User: The target is the UPF0102 protein SAMN05421666_0600 from Rhodobacterales.

Target sequence: MTQMLDFRNVPHASAATPAPARRDRGKRAYNSGLAAEERAVALYTAAGLRLLETRWRGKSGEIDLILADGEEVVFAEVKQARDHDAAIASLRPAQMRRIHVAGAEYLAHCPKGQLTDVRFDLAVVDGAGRCDILEGFFSHF

Starting nanobody: QLQLVESGGGLVQAGGSMRLSCAASRNSGILLMGWHRQAPGKQRELVAKIVKDITIYADSVKGRFTISRDNTKNTVYLQMNSLKVEDTAVYYCAADVRGRTRPYWGQGTQVTVSS

Modelled complex:
Amino acid sequence: MTQMLDFRNVPHASAATPAPARRDRGKRAYNSGLAAEERAVALYTAAGLRLLETRWRGKSGEIDLILADGEEVVFAEVKQARDHDAAIASLRPAQMRRIHVAGAEYLAHCPKGQLTDVRFDLAVVDGAGRCDILEGFFSHF
Amino acid sequence: QLQLVESGGGLVQAGGSMRLSCAASRNSGILLMGWHRQAPGKQRELVAKIVKDITIYADSVKGRFTISRDNTKNTVYLQMNSLKVEDTAVYYCAADVRGRTRPYWGQGTQVTVSS
Repeated sequence: MTQMLDFRNVPHASAATPAPARRDRGKRAYNSGLAAEERAVALYTAAGLRLLETRWRGKSGEIDLILADGEEVVFAEVKQARDHDAAIASLRPAQMRRIHVAGAEYLAHCPKGQLTDVRFDLAVVDGAGRCDILEGFFSHF
Repeated sequence: QLQLVESGGGLVQAGGSMRLSCAASRNSGILLMGWHRQAPGKQRELVAKIVKDITIYADSVKGRFTISRDNTKNTVYLQMNSLKVEDTAVYYCAADVRGRTRPYWGQGTQVTVSS
């Protein structure tokens, strides 16, 4: 049994805010981003994680997904890209730093504060809608 | 407890090649593994890391170094080609493990590139 999350055929998470669907060009891009996040949430929740926040805004930046895996808090960035290489290239060092700082800011809400076990994941959703979770991709190095 | 054992370091001439190995004592819970290096008087820096089959390299080694993994042996390799004197450093294997706030580190292996 691998420790990596797999694609699942799971219903949408109820936390997603539906987008108005009247203008296809702009709405396709927006809906594509929401669909990617929903695919990642479905994989996480099927694996037993609990969704805590979507698009959480801290002073230092926004975090796409925040989840609980027992007492571990997972901060996930979701990238929609044709493949893993493109997704990784789009996750720039400055963005990784901002997500880390925002994550530390979020931990003030957690019972163990900064002592909370955390990890930082990269979720890649390709053009076919396949989602692959790179667990711990930018946790420490 | 996870133990990481590096091997393969030593002395090599500039332009040469060397392969480092890092054996992990167990595989459970490892999220990613990587190689860092520390030259005298410098801070430790990432050289390469591998998550699943995805590889990431520092700009200074891209195209010259290759990280790979043998899941059957819980071993990660660093193939270093076209070595330069500035690659001289102690090379450390590192692993991120689920539920840990700090990575595990090996003891390090010296790589010395002579001109």

Advisor: All structures and outcomes here come from computed predictions, not from measurements.

User: The first round is T101S in the binder's CDR3, numbering sequentially along each chain. What happens?

Advisor: The modelled interaction gets much stronger, and this design becomes the template for further edits. The starting nanobody cannot be placed reliably on the target. Ser101 now hydrogen-bonds through its backbone to target Asp117 and His140, and through its hydroxyl to Asp117 and the backbone of Val118. Threonine also has a hydroxyl, so shedding its methyl group may let the loop settle more closely.

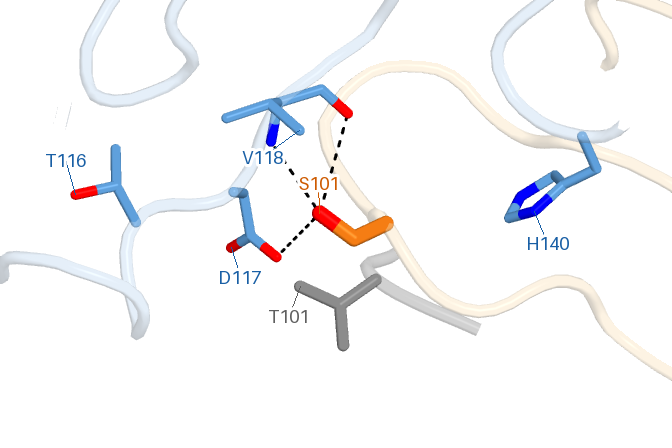
T101S, with the old side chain gray, the new one orange, and target Thr116, Asp117, Val118 and His140 blue. Only one of the repeated predictions is pictured each time, with dashes for its possible hydrogen bonds; a bond that most other predictions lack is treated as absent in the text.

User: What about K52D in CDR2?

Advisor: It is predicted to be very harmful, so the template keeps Lys52. That lysine forms a salt bridge with target Asp132 and a hydrogen bond to the backbone of Ile133. With aspartate, no dependable binding arrangement emerges, plausibly because two negative charges would now face each other.

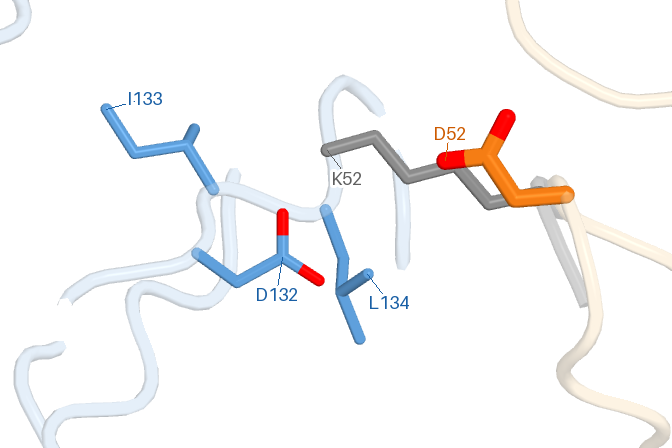
K52D laid onto the template's pose, beside target Asp132, Ile133 and Leu134.

User: How do I56V in CDR2 and D96R in CDR3 fare together?

Advisor: They give a better predicted binder, and both enter the template. Asp96 only grazes target Gly136 and His140, whereas the longer Arg96 hydrogen-bonds to Ser139 and rests against Phe141. Val56 keeps isoleucine's contact with target Phe137 but loses Ile88. As the pose shifts, binder Val51 meets target Leu134, while binder Ser101 and Pro103 lose their contacts with target His140. Arginine's reach is a tempting explanation, but this round cannot separate the two edits.

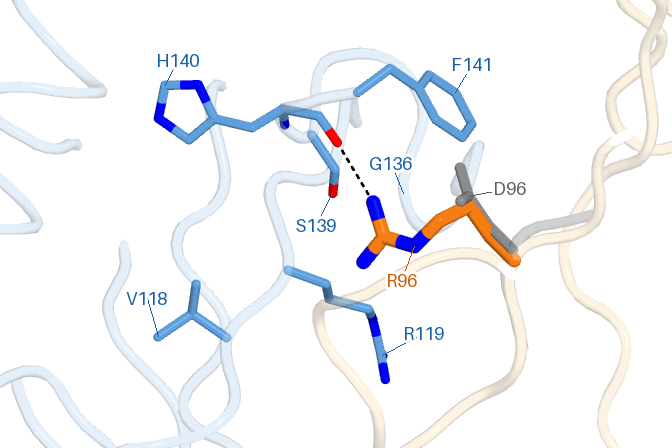
D96R near target Gly136, Ser139, His140 and Phe141.

User: And I54Y in CDR2?

Advisor: It is predicted to be harmless, with no clear gain, and Ile54 stays. Isoleucine lies against target His84 and Leu134. Tyrosine keeps both, reaches Ile88 and hydrogen-bonds to His84 and Asp132, while binder Arg96 adds packing against target Ser139. The contacts do not explain why these additions bring no benefit, though burying a hydroxyl can cost as much as its bonds return.

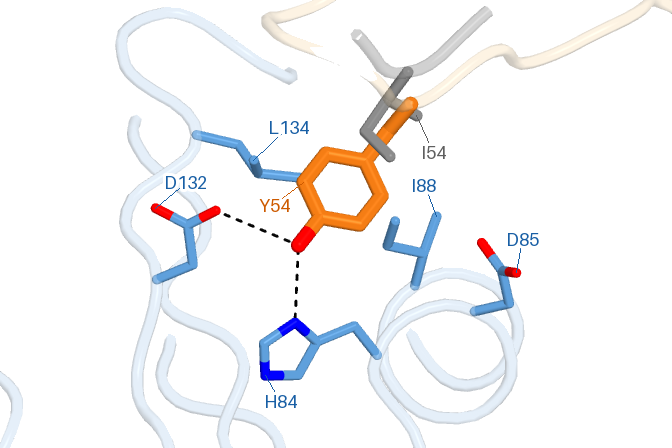
I54Y among target His84, Ile88, Asp132 and Leu134.

User: What if I54H is paired with R98I in CDR3?

Advisor: The result is a far poorer predicted binder, and neither edit is kept. In the template, Ile54 touches target His84 and Leu134, and Arg98 forms salt bridges with target Asp69 and Glu135, despite the nearby positive Arg119. The variant has no reliable placement. Isoleucine cannot make those bridges and histidine makes a packing position more polar, so either could contribute.

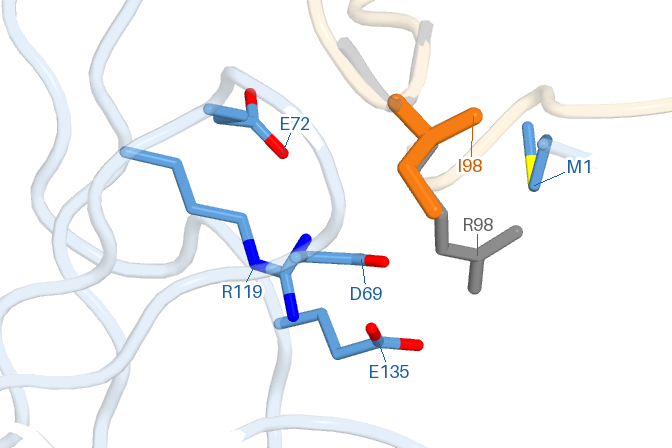
R98I laid onto the template's pose, near target Asp69, Glu72, Arg119 and Glu135.

User: What does R98S do alone?

Advisor: The modelled interaction gets much weaker, leaving the template unchanged. Short, neutral serine cannot replace the salt bridges to target Asp69 and Glu135, and the prediction no longer settles on a pose. Changing binder Arg98 is enough to cause this, which suggests that its charge, its reach or both matter.

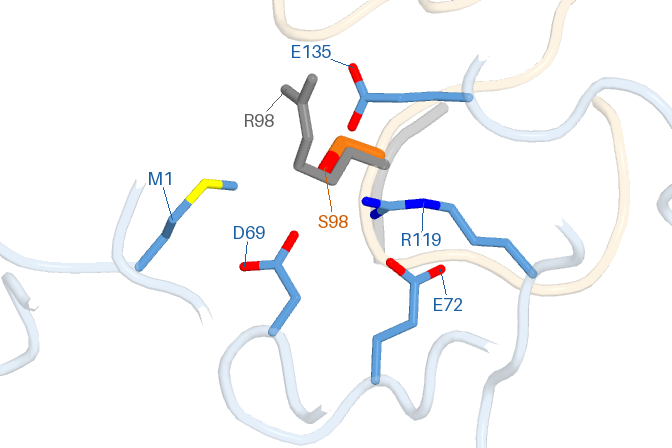
R98S overlaid on the template's pose, with target Asp69, Arg119 and Glu135.

User: This round combines R100K and P103Y in CDR3. How does it go?

Advisor: The pair is predicted to be harmful and is dropped. Binder residue 100 only brushes target Glu72 and Asp117, whether it is arginine or lysine. Pro103 sits against target Phe141, while Tyr103 lies against His140 instead. Leaving Phe141 may be the cost, although neither edit is tested alone.

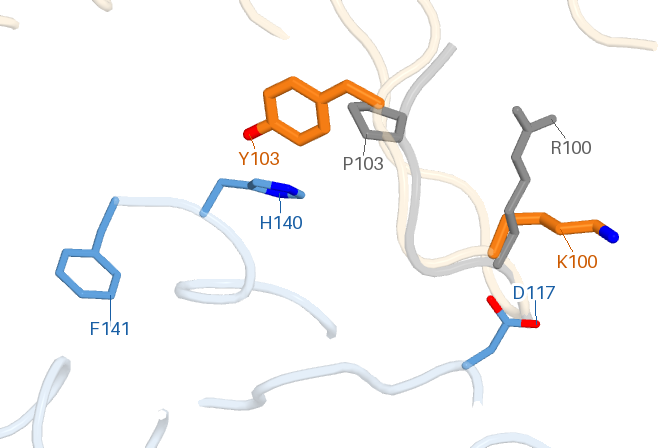
P103Y and R100K with target Asp117, His140 and Phe141.

User: What comes of R96Y?

Advisor: It makes a poorer predicted binder, so Arg96 remains. Arginine hydrogen-bonds to target Ser139 and leans on Phe141. With tyrosine the nanobody adopts a different pose, where the new residue contacts target Leu134 and Phe137 and hydrogen-bonds to the backbones of Glu135 and Phe137. That arrangement apparently does not make up for arginine's hold on the end of the target chain.

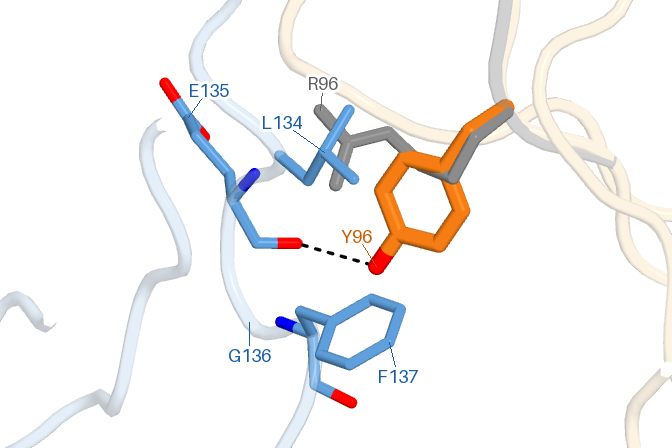
R96Y with the old binder laid onto the new pose, beside target Leu134, Glu135, Gly136 and Phe137.

User: And R96L together with R98E?

Advisor: This is predicted to be very harmful, and the template stands. No trustworthy complex emerges. Leucine cannot reproduce Arg96's side-chain hydrogen bond to target Ser139, and glutamate would bring negative charge to where Arg98 pairs with target Asp69 and Glu135. Repulsion is plausible, but each edit's share is unknown.

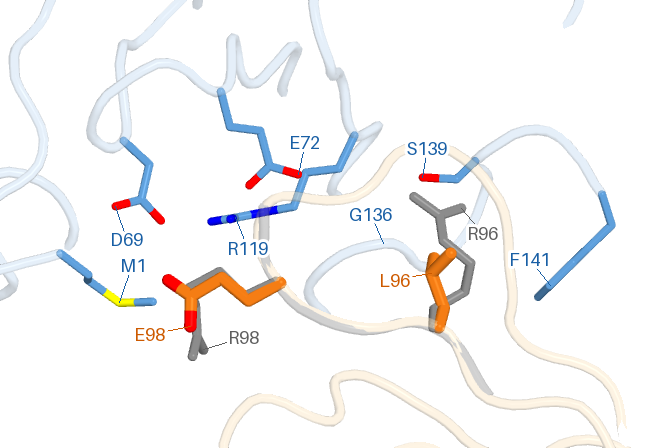
R96L and R98E laid onto the template's pose, near target Asp69, Glu72, Arg119, Ser139 and Phe141.

User: How about R98N?

Advisor: The design is a far poorer predicted binder and is set aside. The pose shifts, and Asn98 finds no consistent partner in place of arginine's bridges to target Asp69 and Glu135. An amide can donate hydrogen bonds, but polarity alone seems insufficient here.

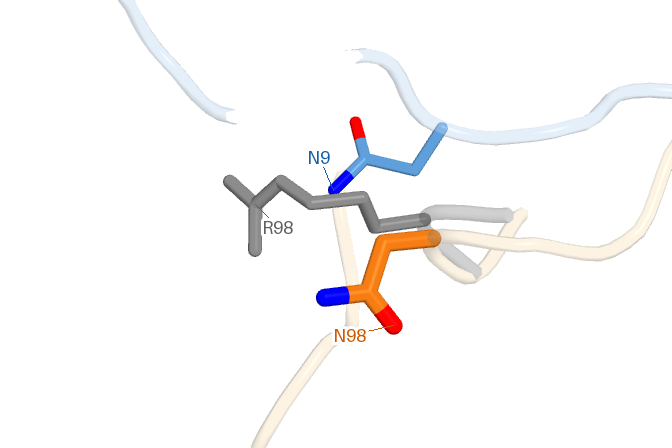
R98N with the old binder laid onto the new pose, showing target Asn9.

User: What happens with L31R in CDR1 plus R96H?

Advisor: The modelled interaction gets much weaker, and neither edit carries forward. In the template, Leu31 rests on target Glu135 and Arg96 engages Ser139 and Phe141. The variant sits differently. Its Arg31 forms a salt bridge with target Asp132, hydrogen-bonds to His84 and presses against both and Ile88. Its His96 touches target Leu134 and bonds to the backbone of Glu135. These contacts look attractive, so the loss may come from abandoning the earlier arrangement.

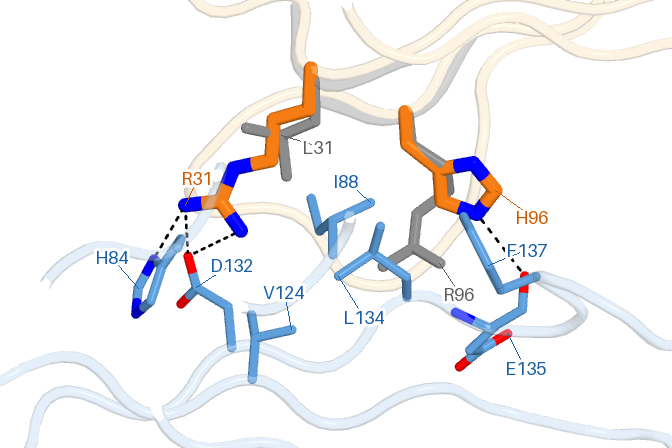
L31R and R96H with the old binder laid onto the new pose, among target His84, Ile88, Asp132, Leu134 and Glu135.

User: What does P103L do?

Advisor: It is predicted to be helpful and joins the template. Leucine contacts target Phe141 as proline does, but binder Leu46 and Lys49 now also close around that ring, and binder Val51 reaches target Phe137. A larger, more flexible hydrophobic side chain may allow a snugger fit. The gain comes even though binder Arg98 loses its bridge to target Asp69, keeping the one to Glu135.

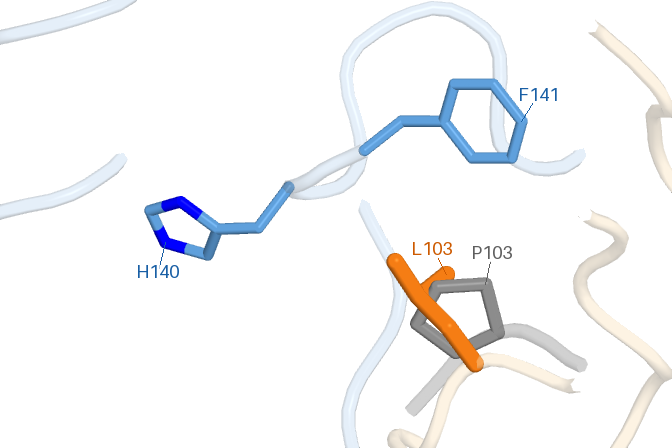
P103L beside target His140 and Phe141.

User: And G34V in CDR1?

Advisor: The modelled interaction gets weaker, so Gly34 stays. Glycine just skims target Phe141, and valine makes no lasting target contact. Binder Leu32, His36 and Lys49 all lose their packing against Phe141, suggesting that the added bulk disturbs the ring's pocket. Binder Lys49 gains a hydrogen bond to the backbone of target His140, and binder Arg96 gains contact with His140 and a salt bridge to Glu72, but these do not compensate.

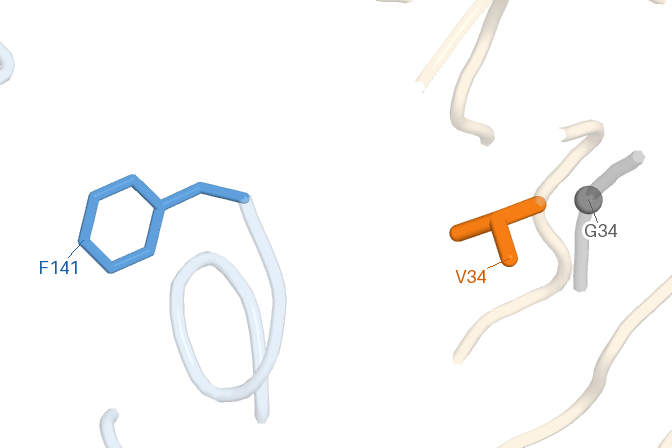
G34V with target Phe141.

User: How does L32Y, in the same loop, fare?

Advisor: It yields a poorer predicted binder, and Leu32 is retained. Leucine touches target Gly136 and Phe141. Tyrosine keeps Gly136 but trades Phe141 for a hydrogen bond to His140, and binder His36, Leu46 and Lys49 also lose the ring. Binder Lys49 bonds to the His140 backbone, and Arg96 and Arg98 gain salt bridges to target Glu72 and Asp69, respectively. Again, enclosing Phe141 appears to be worth more than extra polar contacts.

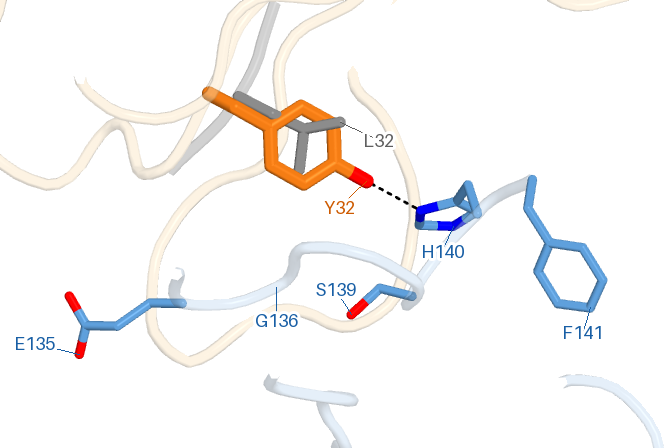
L32Y near target Gly136, His140 and Phe141.

User: What about R98V?

Advisor: It is predicted to be very harmful and is not adopted. The template's Arg98 pairs with target Glu135 while lying near Arg119, and the valine variant cannot be positioned with confidence. Any relief from separating like charges seems small beside the loss of the long, positive side chain.

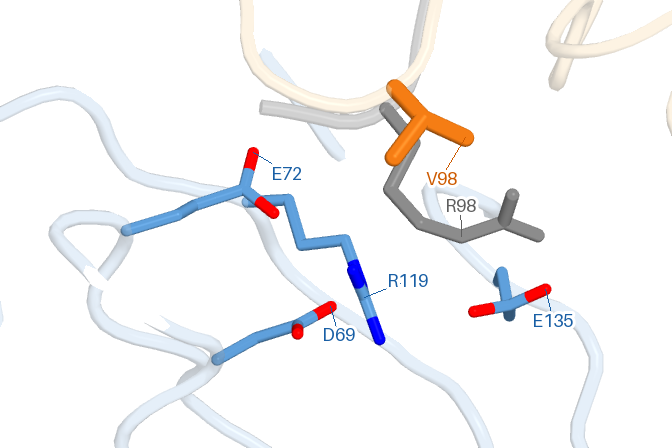
R98V laid onto the template's pose, with target Asp69, Glu72, Arg119 and Glu135.

User: And K49V in CDR2 combined with R98H?

Advisor: The modelled interaction gets far weaker, so the template keeps both residues. Lys49 hydrogen-bonds to the backbone of target Phe137 and lies along Phe141, while Arg98 bridges to target Glu135. The variant has no convincing pose. Valine's side chain cannot donate that hydrogen bond, and histidine is shorter than arginine and mostly neutral, so both edits may contribute.

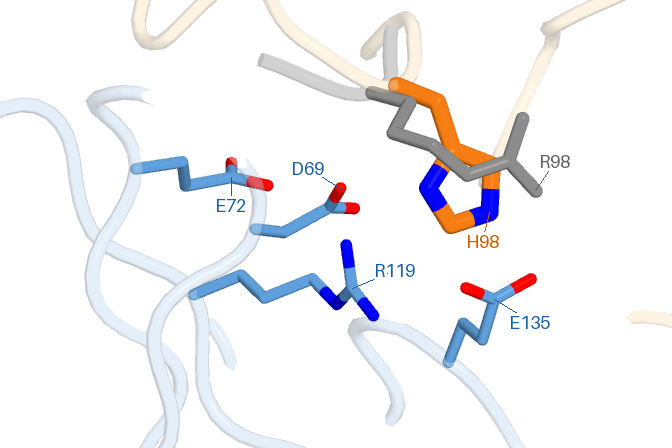
R98H overlaid on the template's pose, near target Asp69, Glu72, Arg119 and Glu135.

User: Which design is best overall?

Advisor: The one carrying I56V, D96R, T101S and P103L. It is a far better predicted binder than the start, with a confidently modelled interface.

Final sequence: QLQLVESGGGLVQAGGSMRLSCAASRNSGILLMGWHRQAPGKQRELVAKIVKDITVYADSVKGRFTISRDNTKNTVYLQMNSLKVEDTAVYYCAARVRGRSRLYWGQGTQVTVSS

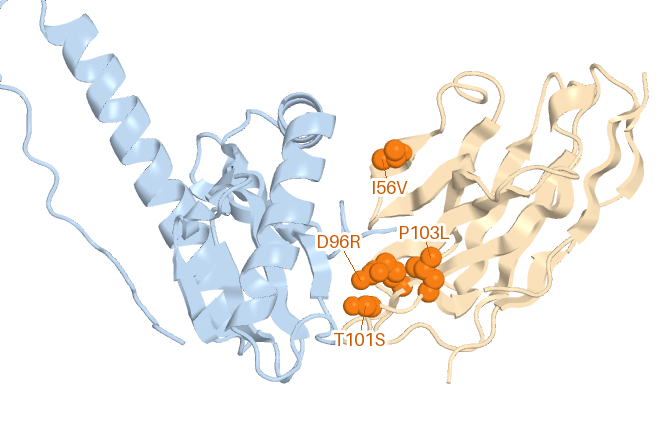
The whole final complex, with the target pale blue, the binder pale orange and side chains that differ from the start as orange spheres.

User: What does this target want from a binder?

Advisor: The predictions favor a pocket around target Phe141, lined by binder Leu32, His36, Leu46, Lys49, Ala94, Arg96 and Leu103, with tiny Gly34 apparently leaving room. Beside it, the binder's aliphatic Val51, Ile54 and Val56 together cover target His84, Ile88, Leu134 and Phe137.

They also favor long, positive binder side chains: Lys52 for target Asp132, Arg98 for Glu135, and Arg96, which in the final model hydrogen-bonds to the backbones of Val118 and His140. At binder position 101, serine is preferred to threonine, bonding to target Asp117 and Val118.

The changes to avoid, by these predictions, are reversing the charge at 52, replacing Arg98, adding bulk at 34, and putting tyrosine at 32 or 96. Extra hydrogen bonds and salt bridges look like a poor trade when they come with looser packing around target Phe141.